# Side-chain substitutions in a nanobody designed against acyl carrier protein

The target was the acyl carrier protein of Fructilactobacillus, a small protein of the family that carries growing acyl chains during fatty acid synthesis. The binding site covered several helices and their adjoining loops, with a hydrophobic centre and a largely acidic rim.

Target sequence: MDDKKVFLSVVQTVCNQFNVDAALVSPKTDFNKDLGADFVDLAKFIVEIEDEFGDVIPNDAAERIQTVNDLVNVIVESTNKKRKK

Starting nanobody (VHH) sequence: EVQLVESGGGLVQAGGSLRLSCAASGFTFPIKVMGWYRQAPGKQRVVVASIINDHRTLYPDSVKGRFTISRDNAKNTVYLQMNSLKPEDTAVYYCAKPGDGATGPKHWGQGTQVTVSS

Structure prediction before any mutation:
Amino acid sequence: MDDKKVFLSVVQTVCNQFNVDAALVSPKTDFNKDLGADFVDLAKFIVEIEDEFGDVIPNDAAERIQTVNDLVNVIVESTNKKRKK
Amino acid sequence: EVQLVESGGGLVQAGGSLRLSCAASGFTFPIKVMGWYRQAPGKQRVVVASIINDHRTLYPDSVKGRFTISRDNAKNTVYLQMNSLKPEDTAVYYCAKPGDGATGPKHWGQGTQVTVSS
Repeated sequence: MDDKKVFLSVVQTVCNQFNVDAALVSPKTDFNKDLGADFVDLAKFIVEIEDEFGDVIPNDAAERIQTVNDLVNVIVESTNKKRKK
Repeated sequence: EVQLVESGGGLVQAGGSLRLSCAASGFTFPIKVMGWYRQAPGKQRVVVASIINDHRTLYPDSVKGRFTISRDNAKNTVYLQMNSLKPEDTAVYYCAKPGDGATGPKHWGQGTQVTVSS
């Protein structure tokens, strides 16, 4: 799955979950600083992402997700691991 | 309708431990995300733990390594094990679930007081 498709899907989910305009969302958008998400809000968001993409967020990666780009990288890396055999 | 009831608070000496419980009732299927918050006097309510299902947990650095969130899905009960307690942990502790949809208000319990004396 390419980075651009993943980014656009993540942006759509951000807009739906945080009720914000897509024009205000960028790779640098910070879930806490810009969207006001705390760890319960982020946990809910992770559930929604995994409903869409499947099990793509490793258990230890969720703590490191700060920005939209961080999440996109985690998803892309997870899908690339499935291809690397 | 979801109802959340916290219990297990009390007075404890610094360095001690306390285990909070949150009983969730009034629904027909398990809640995927639960969290614990605390509110010290005159301060805003802040998250201290969240859990997805029964194993994926998130903690702020201020409590990481000291607090452990867990749950018993059969009882729809969430726990917060608090170890190495400090006076700055003194607060009312609330369990919470996310609201419906993107911006719905969270559901809160009534809270349980935790007081840590030096």

Residues are numbered sequentially along each chain, not by an antibody scheme. All structures and effects described here were predicted by computation, and none was measured in an experiment.

In the starting design, binder V33, Y37, S50, I52, L58 and P98 covered a patch formed mainly by target F39, V40, A43, I46 and V47. Around it, binder K32, R56, K64 and K106 formed salt bridges with acidic residues. Each mutant was made from the running best, initially the starting design, and compared with it.

## The acidic rim

The mutant combining H55Y and Y59M in CDR2 scored level with the starting design. Binder H55 had only grazed target N59, and tyrosine found no lasting contact. Binder M59 made a backbone hydrogen bond to target E63, replacing a marginal contact with F39, and binder L58 reached target A43. Neither substitution was retained.

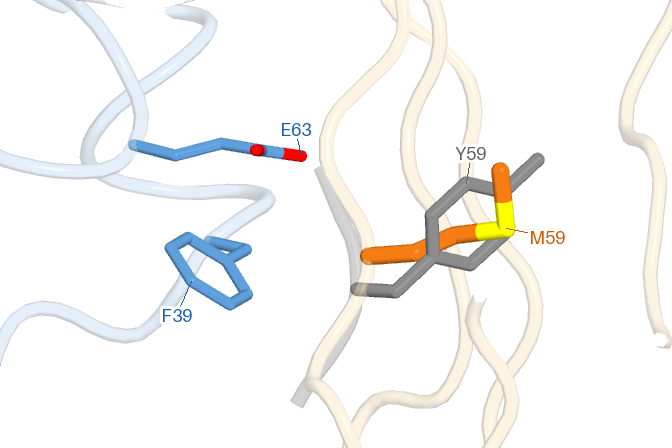
Binder Y59M beside target F39 and E63, with the old side chain in gray, the new one in orange and target residues in blue. These views use one predicted model apiece and draw its polar contacts as dashes; the text counts only contacts that most of the models share.

Pairing G99S with K106F in CDR3 left predicted binding about the same. Phenylalanine still lay against target V40 but could not form the lysine's salt bridges to D38 and D41. Binder S99 and the backbone of A102 gained hydrogen bonds to target K44, which may have offset that loss.

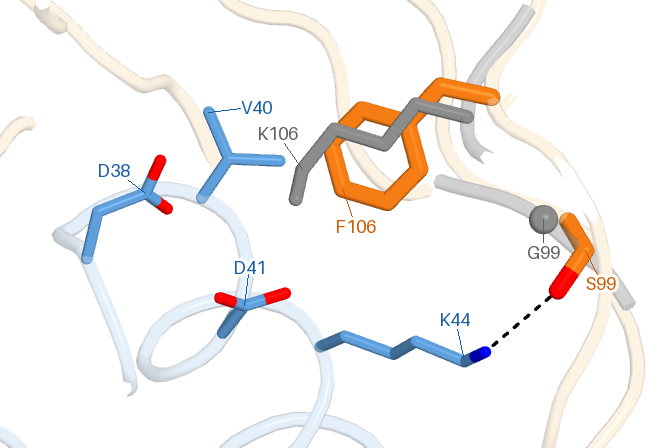
Binder K106F and G99S with target D38, V40, D41 and K44.

K106R alone also scored on a par with the starting design. Arginine preserved the positive charge and the salt bridges to target D38 and D41, so the two basic residues appeared interchangeable here. Its contact with target V40 lapsed, while binder L58 picked up target L42. Lysine stayed in place.

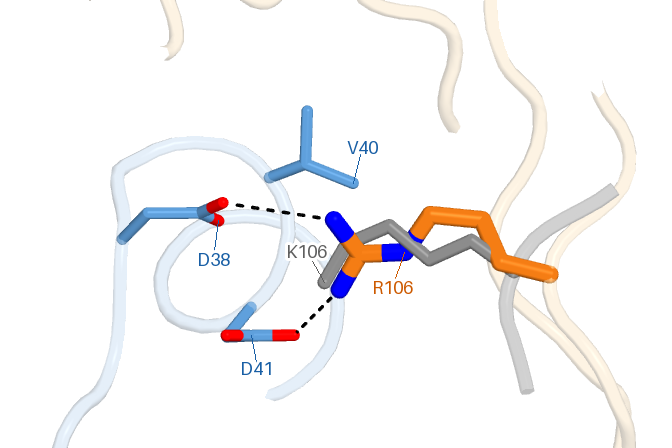
Binder K106R with target D38, V40 and D41.

## The hydrophobic centre

V33F together with L58Y was predicted to impair binding severely. Binder V33 in CDR1 had rested on target A43, and binder L58 on target F39, A62 and E63. The mutant could not be placed reliably, so its contacts were unknown. One or both aromatic rings may have been too bulky for these close-fitting positions.

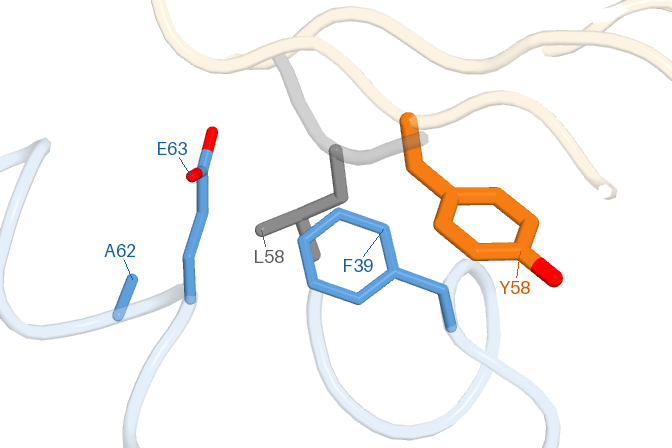
Binder L58Y with target F39, A62 and E63.

The S50F and K106W mutant scored far below the running best and had no dependable binding geometry. It lacked the small CDR2 serine that had hydrogen-bonded to the backbone of target F39, and the lysine that had paired with target D38 and D41. An aromatic residue had already been tolerated at binder position 106, which made crowding at position 50 the likelier cause, though this was not isolated.

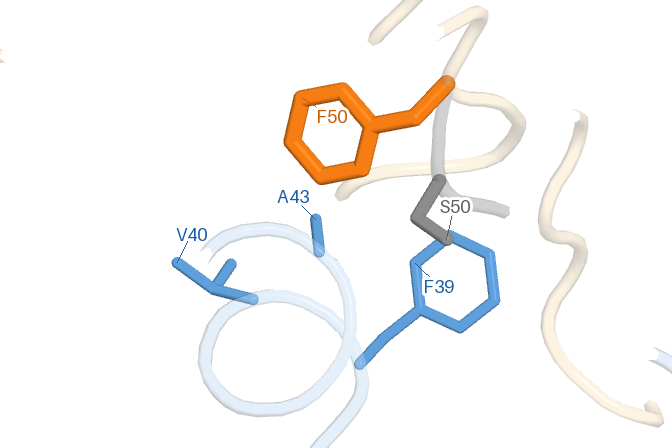
Binder S50F with target F39, V40 and A43.

With V33I and G35L in CDR1, the nanobody was predicted to bind more weakly. Isoleucine extended from target A43 to K44 and V47, and leucine pressed against target V40, which glycine had scarcely reached. However, binder framework residue Y37 lost its hydrogen bond to target D38 and its packing against D38 and V40. The added bulk seemed to displace contacts worth more than those it created.

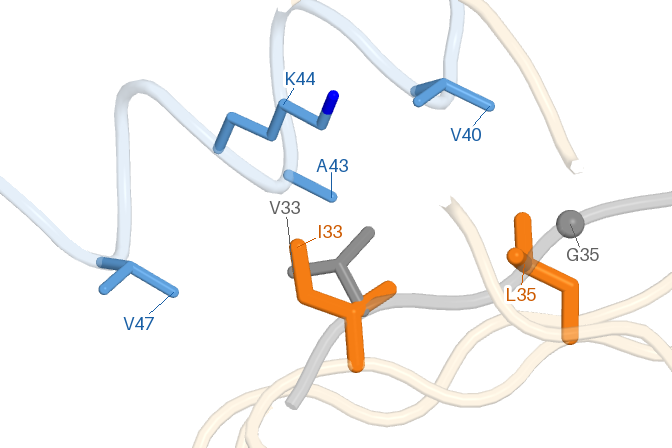
Binder V33I and G35L with target V40, A43, K44 and V47.

## The flanks of the site

A102T in CDR3 made no appreciable difference to predicted binding. Alanine had touched target Q17 and F18, whereas the branched, more polar threonine touched only Q17. That particular contact with F18 therefore appeared dispensable, and the starting design remained the running best.

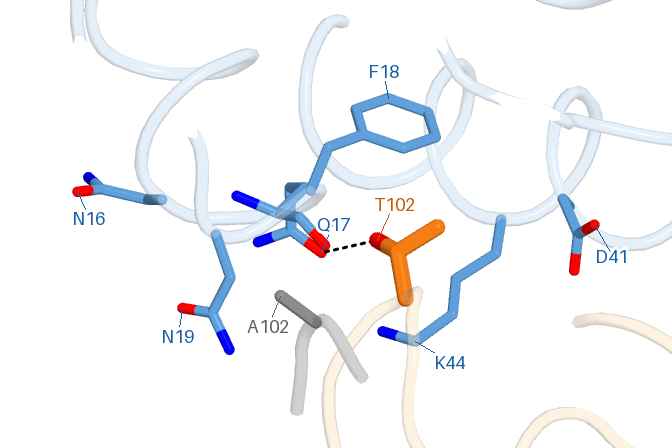
Binder A102T with target N16, Q17, F18, N19, D41 and K44.

On the CDR2 side, T57M with L58V scored about the same as the running best. Methionine made no persistent contact where threonine had brushed target E63. The shorter valine kept target F39 and E63 but no longer reached A62, and binder S50 lost its hydrogen bond to the target F39 backbone. These losses carried no evident cost.

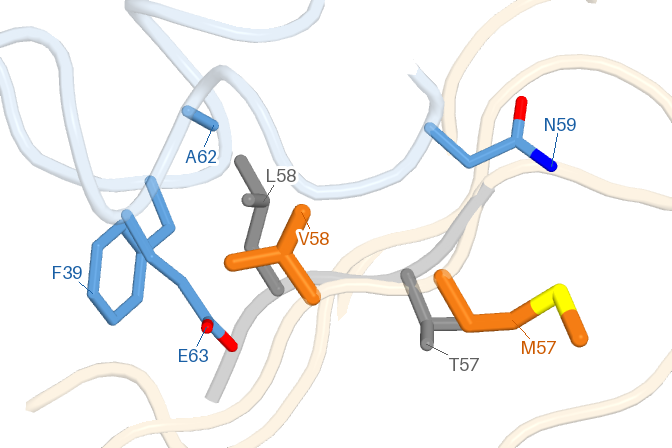
Binder L58V and T57M with target F39, N59, A62 and E63.

R56K combined with L58R was predicted to improve binding. Binder K56 kept the salt bridge to target E50 and the hydrogen bond to the I57 backbone. It packed against target I57 and N59 but gave up arginine's polar links to D55 and N59. Binder R58 still lay on target F39 and E63 and added hydrogen bonds to the backbone of A62, E63 and I65, plausibly because arginine offers both an aliphatic stem and a tip suited to carbonyl oxygens.

Elsewhere, binder D100 and T103 gained contacts with target K44 and A37, respectively, while binder S50 lost its hydrogen bond and K64 its salt bridge. The effects of the two substitutions could not be separated, and both entered the running best.

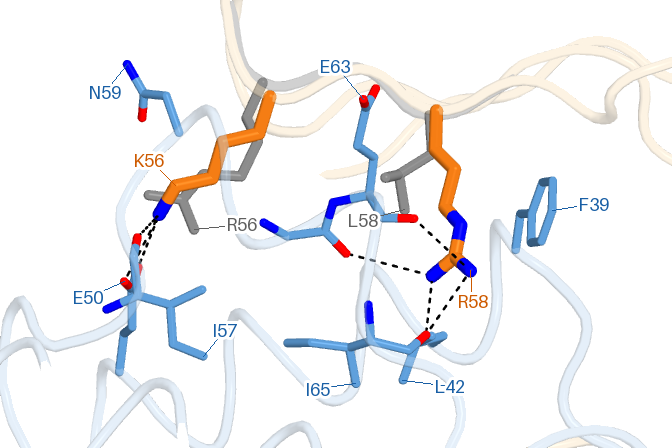
Binder R56K and L58R with target F39, L42, E50, I57, N59, A62, E63 and I65.

## The central helix and its surroundings

G35K with T57S scored far below the new running best, and no trustworthy complex emerged. Binder G35 and T57 had made only glancing contacts, with target V40 and E63 respectively. Threonine to serine is a mild change, so the more probable difficulty was a long, charged lysine in the narrow space beside target V40.

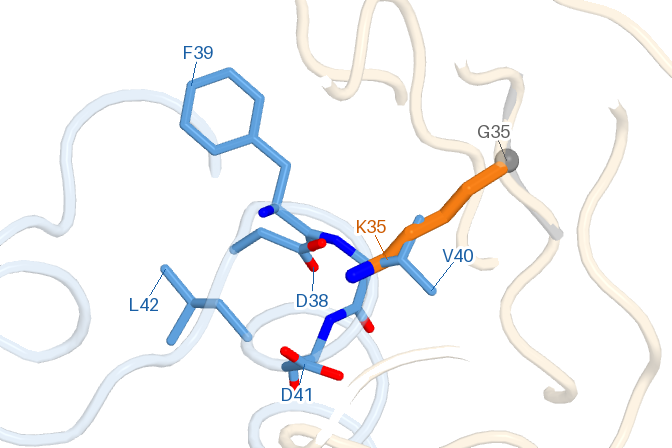
Binder G35K, laid onto the earlier design's pose, with target D38, F39, V40, D41 and L42.

The mutant carrying R58W and P98F was predicted to bind much more weakly. Tryptophan replaced the arginine that had bonded to the target backbone, and phenylalanine replaced a compact CDR3 proline seated on target V40 and K44. The mutant's placement was uncertain. Excess bulk or a change in loop shape could each have contributed.

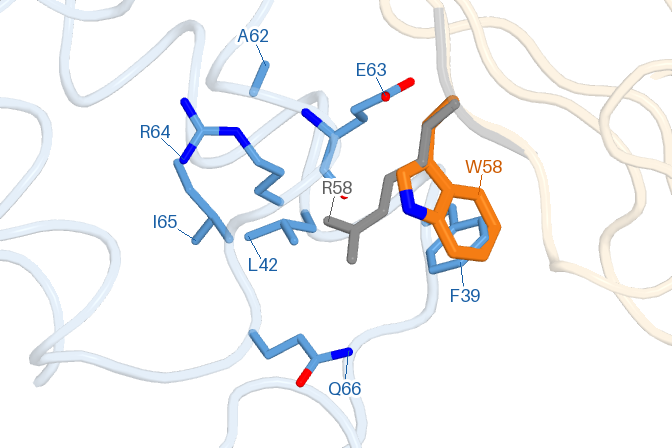
Binder R58W, laid onto the earlier design's pose, with target F39, L42, A62, E63, R64, I65 and Q66.

G99P with D100Q left predicted binding essentially unchanged. Binder P99 preserved a backbone hydrogen bond to target K44, whereas Q100 only skimmed that residue. Binder A102 and T103 drew away from target F18, and T103 from target A37 as well. This stretch of CDR3 seemed tolerant of change, but neither substitution was kept.

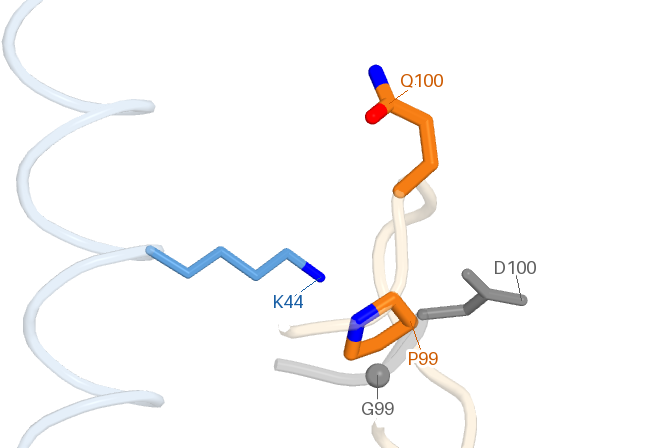
Binder G99P and D100Q with target K44.

Combining R58Y and P98E was predicted to impair binding greatly, and the mutant had no reliable orientation on the target. It removed the arginine that had bonded to the backbone around target E63. It also put a carboxylate where proline had met target V40 and K44, close to the acidic D38 and D41. Both mutants lacking P98 fared poorly, but both also had an aromatic residue at binder position 58, so the cause remained ambiguous.

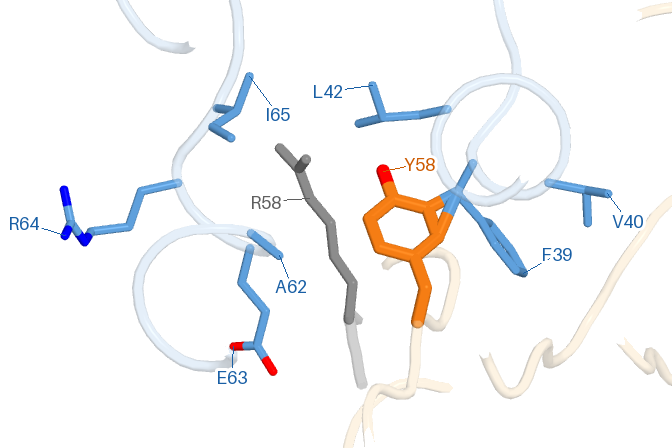
Binder R58Y with target F39, V40, L42, A62, E63, R64 and I65.

G35F with R58I scored below the running best. Phenylalanine packed against target V40 and A43, while isoleucine met target F39 and L42 without arginine's hydrogen bonds. The nanobody shifted, and binder N53 and K56 gained contacts with target E50, but binder V33 left target A43 and binder Y37 left target D38. The disturbance of Y37 echoed the G35L mutant and suggested that a large side chain at position 35 prevented close approach.

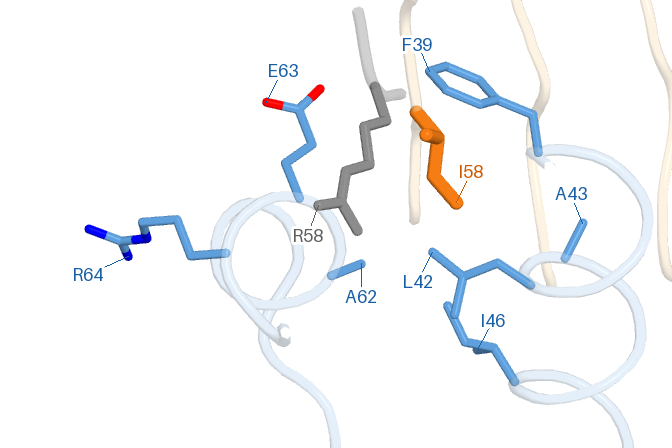
Binder R58I with target F39, L42, A43, I46, A62, E63 and R64.

The single CDR2 substitution I52F was predicted to impair binding. Phenylalanine covered the same target residues as isoleucine, namely A43, I46 and V47. Binder S50 regained its hydrogen bond to target F39, and binder T103 lost contact with target A37. These small differences did not explain the decline.

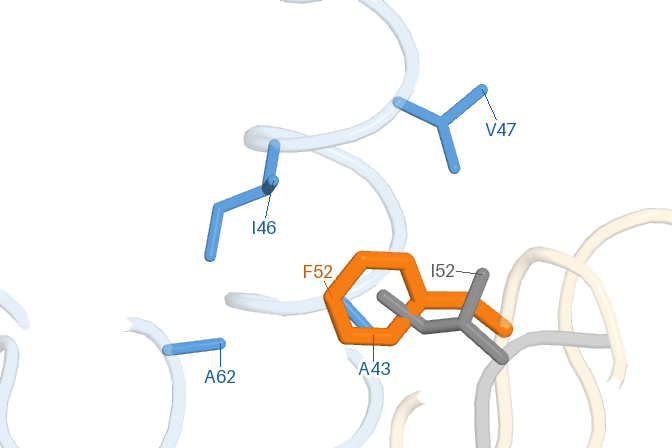
Binder I52F with target A43, I46, V47 and A62.

## The CDR3 tip

G101R scored above the running best. Glycine had made a backbone hydrogen bond to target K44, whereas arginine reached the backbone of target N16 and lay along Q17. The neighbouring binder A102 formed new hydrogen bonds to target Q17 through its own backbone. Binder G99 lost its bond to target K44, and T103 its contact with target A37, but anchoring the loop at Q17 apparently outweighed these losses. G101R was carried forward.

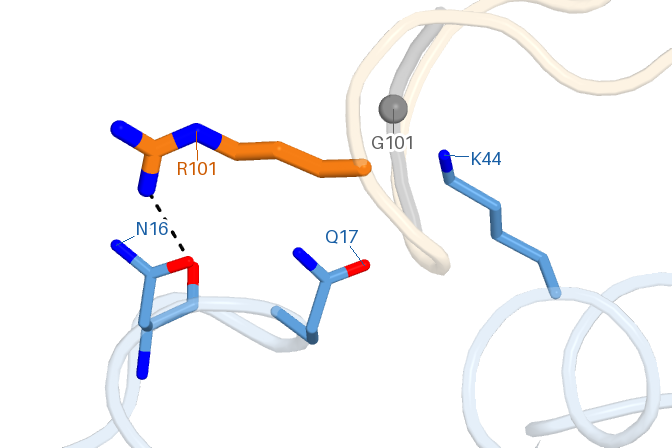
Binder G101R with target N16, Q17 and K44.

## The CDR2 face

The H55D and R58M mutant was predicted to bind more tightly. Binder D55 settled against target N59, which histidine had hardly met. Methionine gave up arginine's hydrogen bonds but spread across target F39, L42, A43, A62 and E63, as a flexible nonpolar chain can on an uneven surface. Binder S50 recovered its hydrogen bond to target F39, the binder Y59 backbone bonded to target E63, and binder V47 reached target D38. Both substitutions joined the running best, with their individual contributions unresolved.

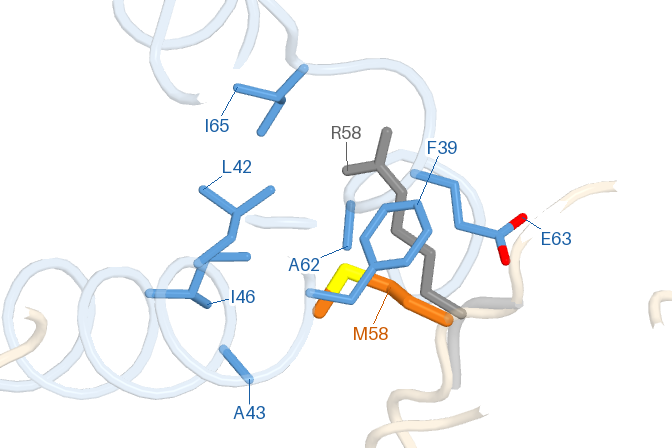
Binder R58M with target F39, L42, A43, I46, A62, E63 and I65.

M58L with T103I scored level with that design and was not adopted. Leucine retained target F39, A62 and E63 but not L42 or A43, and binder Y59 lost its backbone hydrogen bond. Like threonine, binder I103 packed against target F18 and bonded to Q17 through the main chain. The tie cautioned against crediting the preceding gain solely to methionine's wider reach.

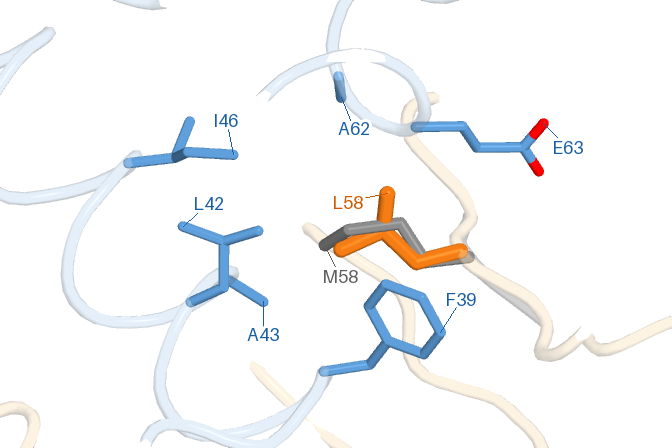
Binder M58L with target F39, L42, A43, I46, A62 and E63.

I52F, now made in the background containing D55, M58 and R101, had little effect on predicted binding. The ring again covered target A43, I46 and V47. Binder N53 and T57 gained hydrogen bonds to target E50 and N59, respectively. Against this, binder D54 came close to the like-charged target D55, and binder K56 stopped packing against target I57. The cost of phenylalanine thus appeared to depend on its surroundings, and isoleucine was kept.

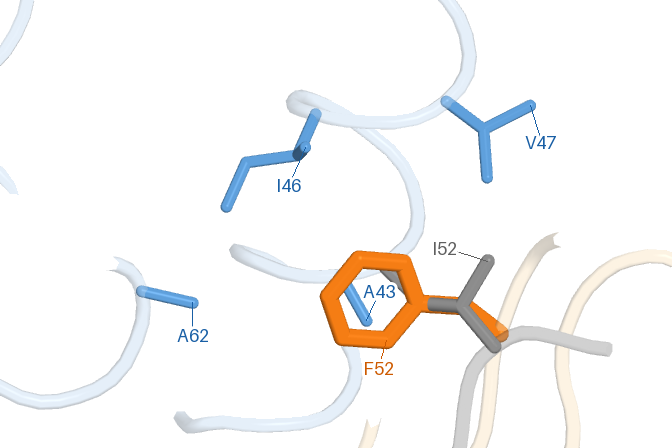
Binder I52F with target A43, I46, V47 and A62.

## The interface as a whole

The best design overall carried H55D, R56K, L58M and G101R relative to the starting design. It scored far above the start, and its interface was predicted with confidence.

Final sequence: EVQLVESGGGLVQAGGSLRLSCAASGFTFPIKVMGWYRQAPGKQRVVVASIINDDKTMYPDSVKGRFTISRDNAKNTVYLQMNSLKPEDTAVYYCAKPGDRATGPKHWGQGTQVTVSS

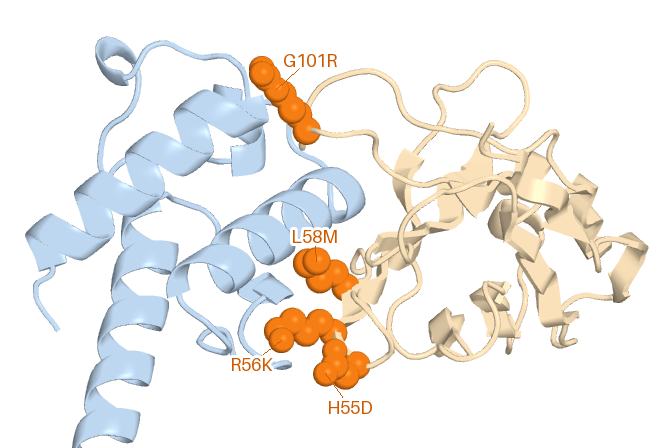
The whole final complex, with the target in pale blue, the binder in pale orange and the side chains that differ from the start as orange spheres.

The predictions favored a close, compact fit over target F39, V40, A43, I46 and V47. Binder V33, S50, I52 and P98 supplied it, while glycine at position 35 apparently left room for Y37 to reach target D38. Binder position 58 suited a flexible, non-aromatic side chain against target F39, with methionine and leucine both appearing in the top-scoring designs.

At the rim, the favored design placed binder K32, K56, K64 and K106 opposite target D51, E50, E63 and D41, respectively, although not every salt bridge was essential. In CDR3, arginine at position 101 was the only substitution predicted to improve binding on its own, and it came with backbone pairing to target Q17. Binder positions 99, 100, 102, 103 and 106 accepted other side chains with little change.

The predictions argued most consistently against large side chains at binder position 35. Aromatic residues at positions 33, 50 and 58 and replacement of P98 were also disfavored, though each was seen only alongside another substitution, and phenylalanine at position 52 was neutral at best. Overall, the predictions favored a binder with compact residues over the hydrophobic centre and long, flexible ones reaching the charged groups and exposed backbone around it.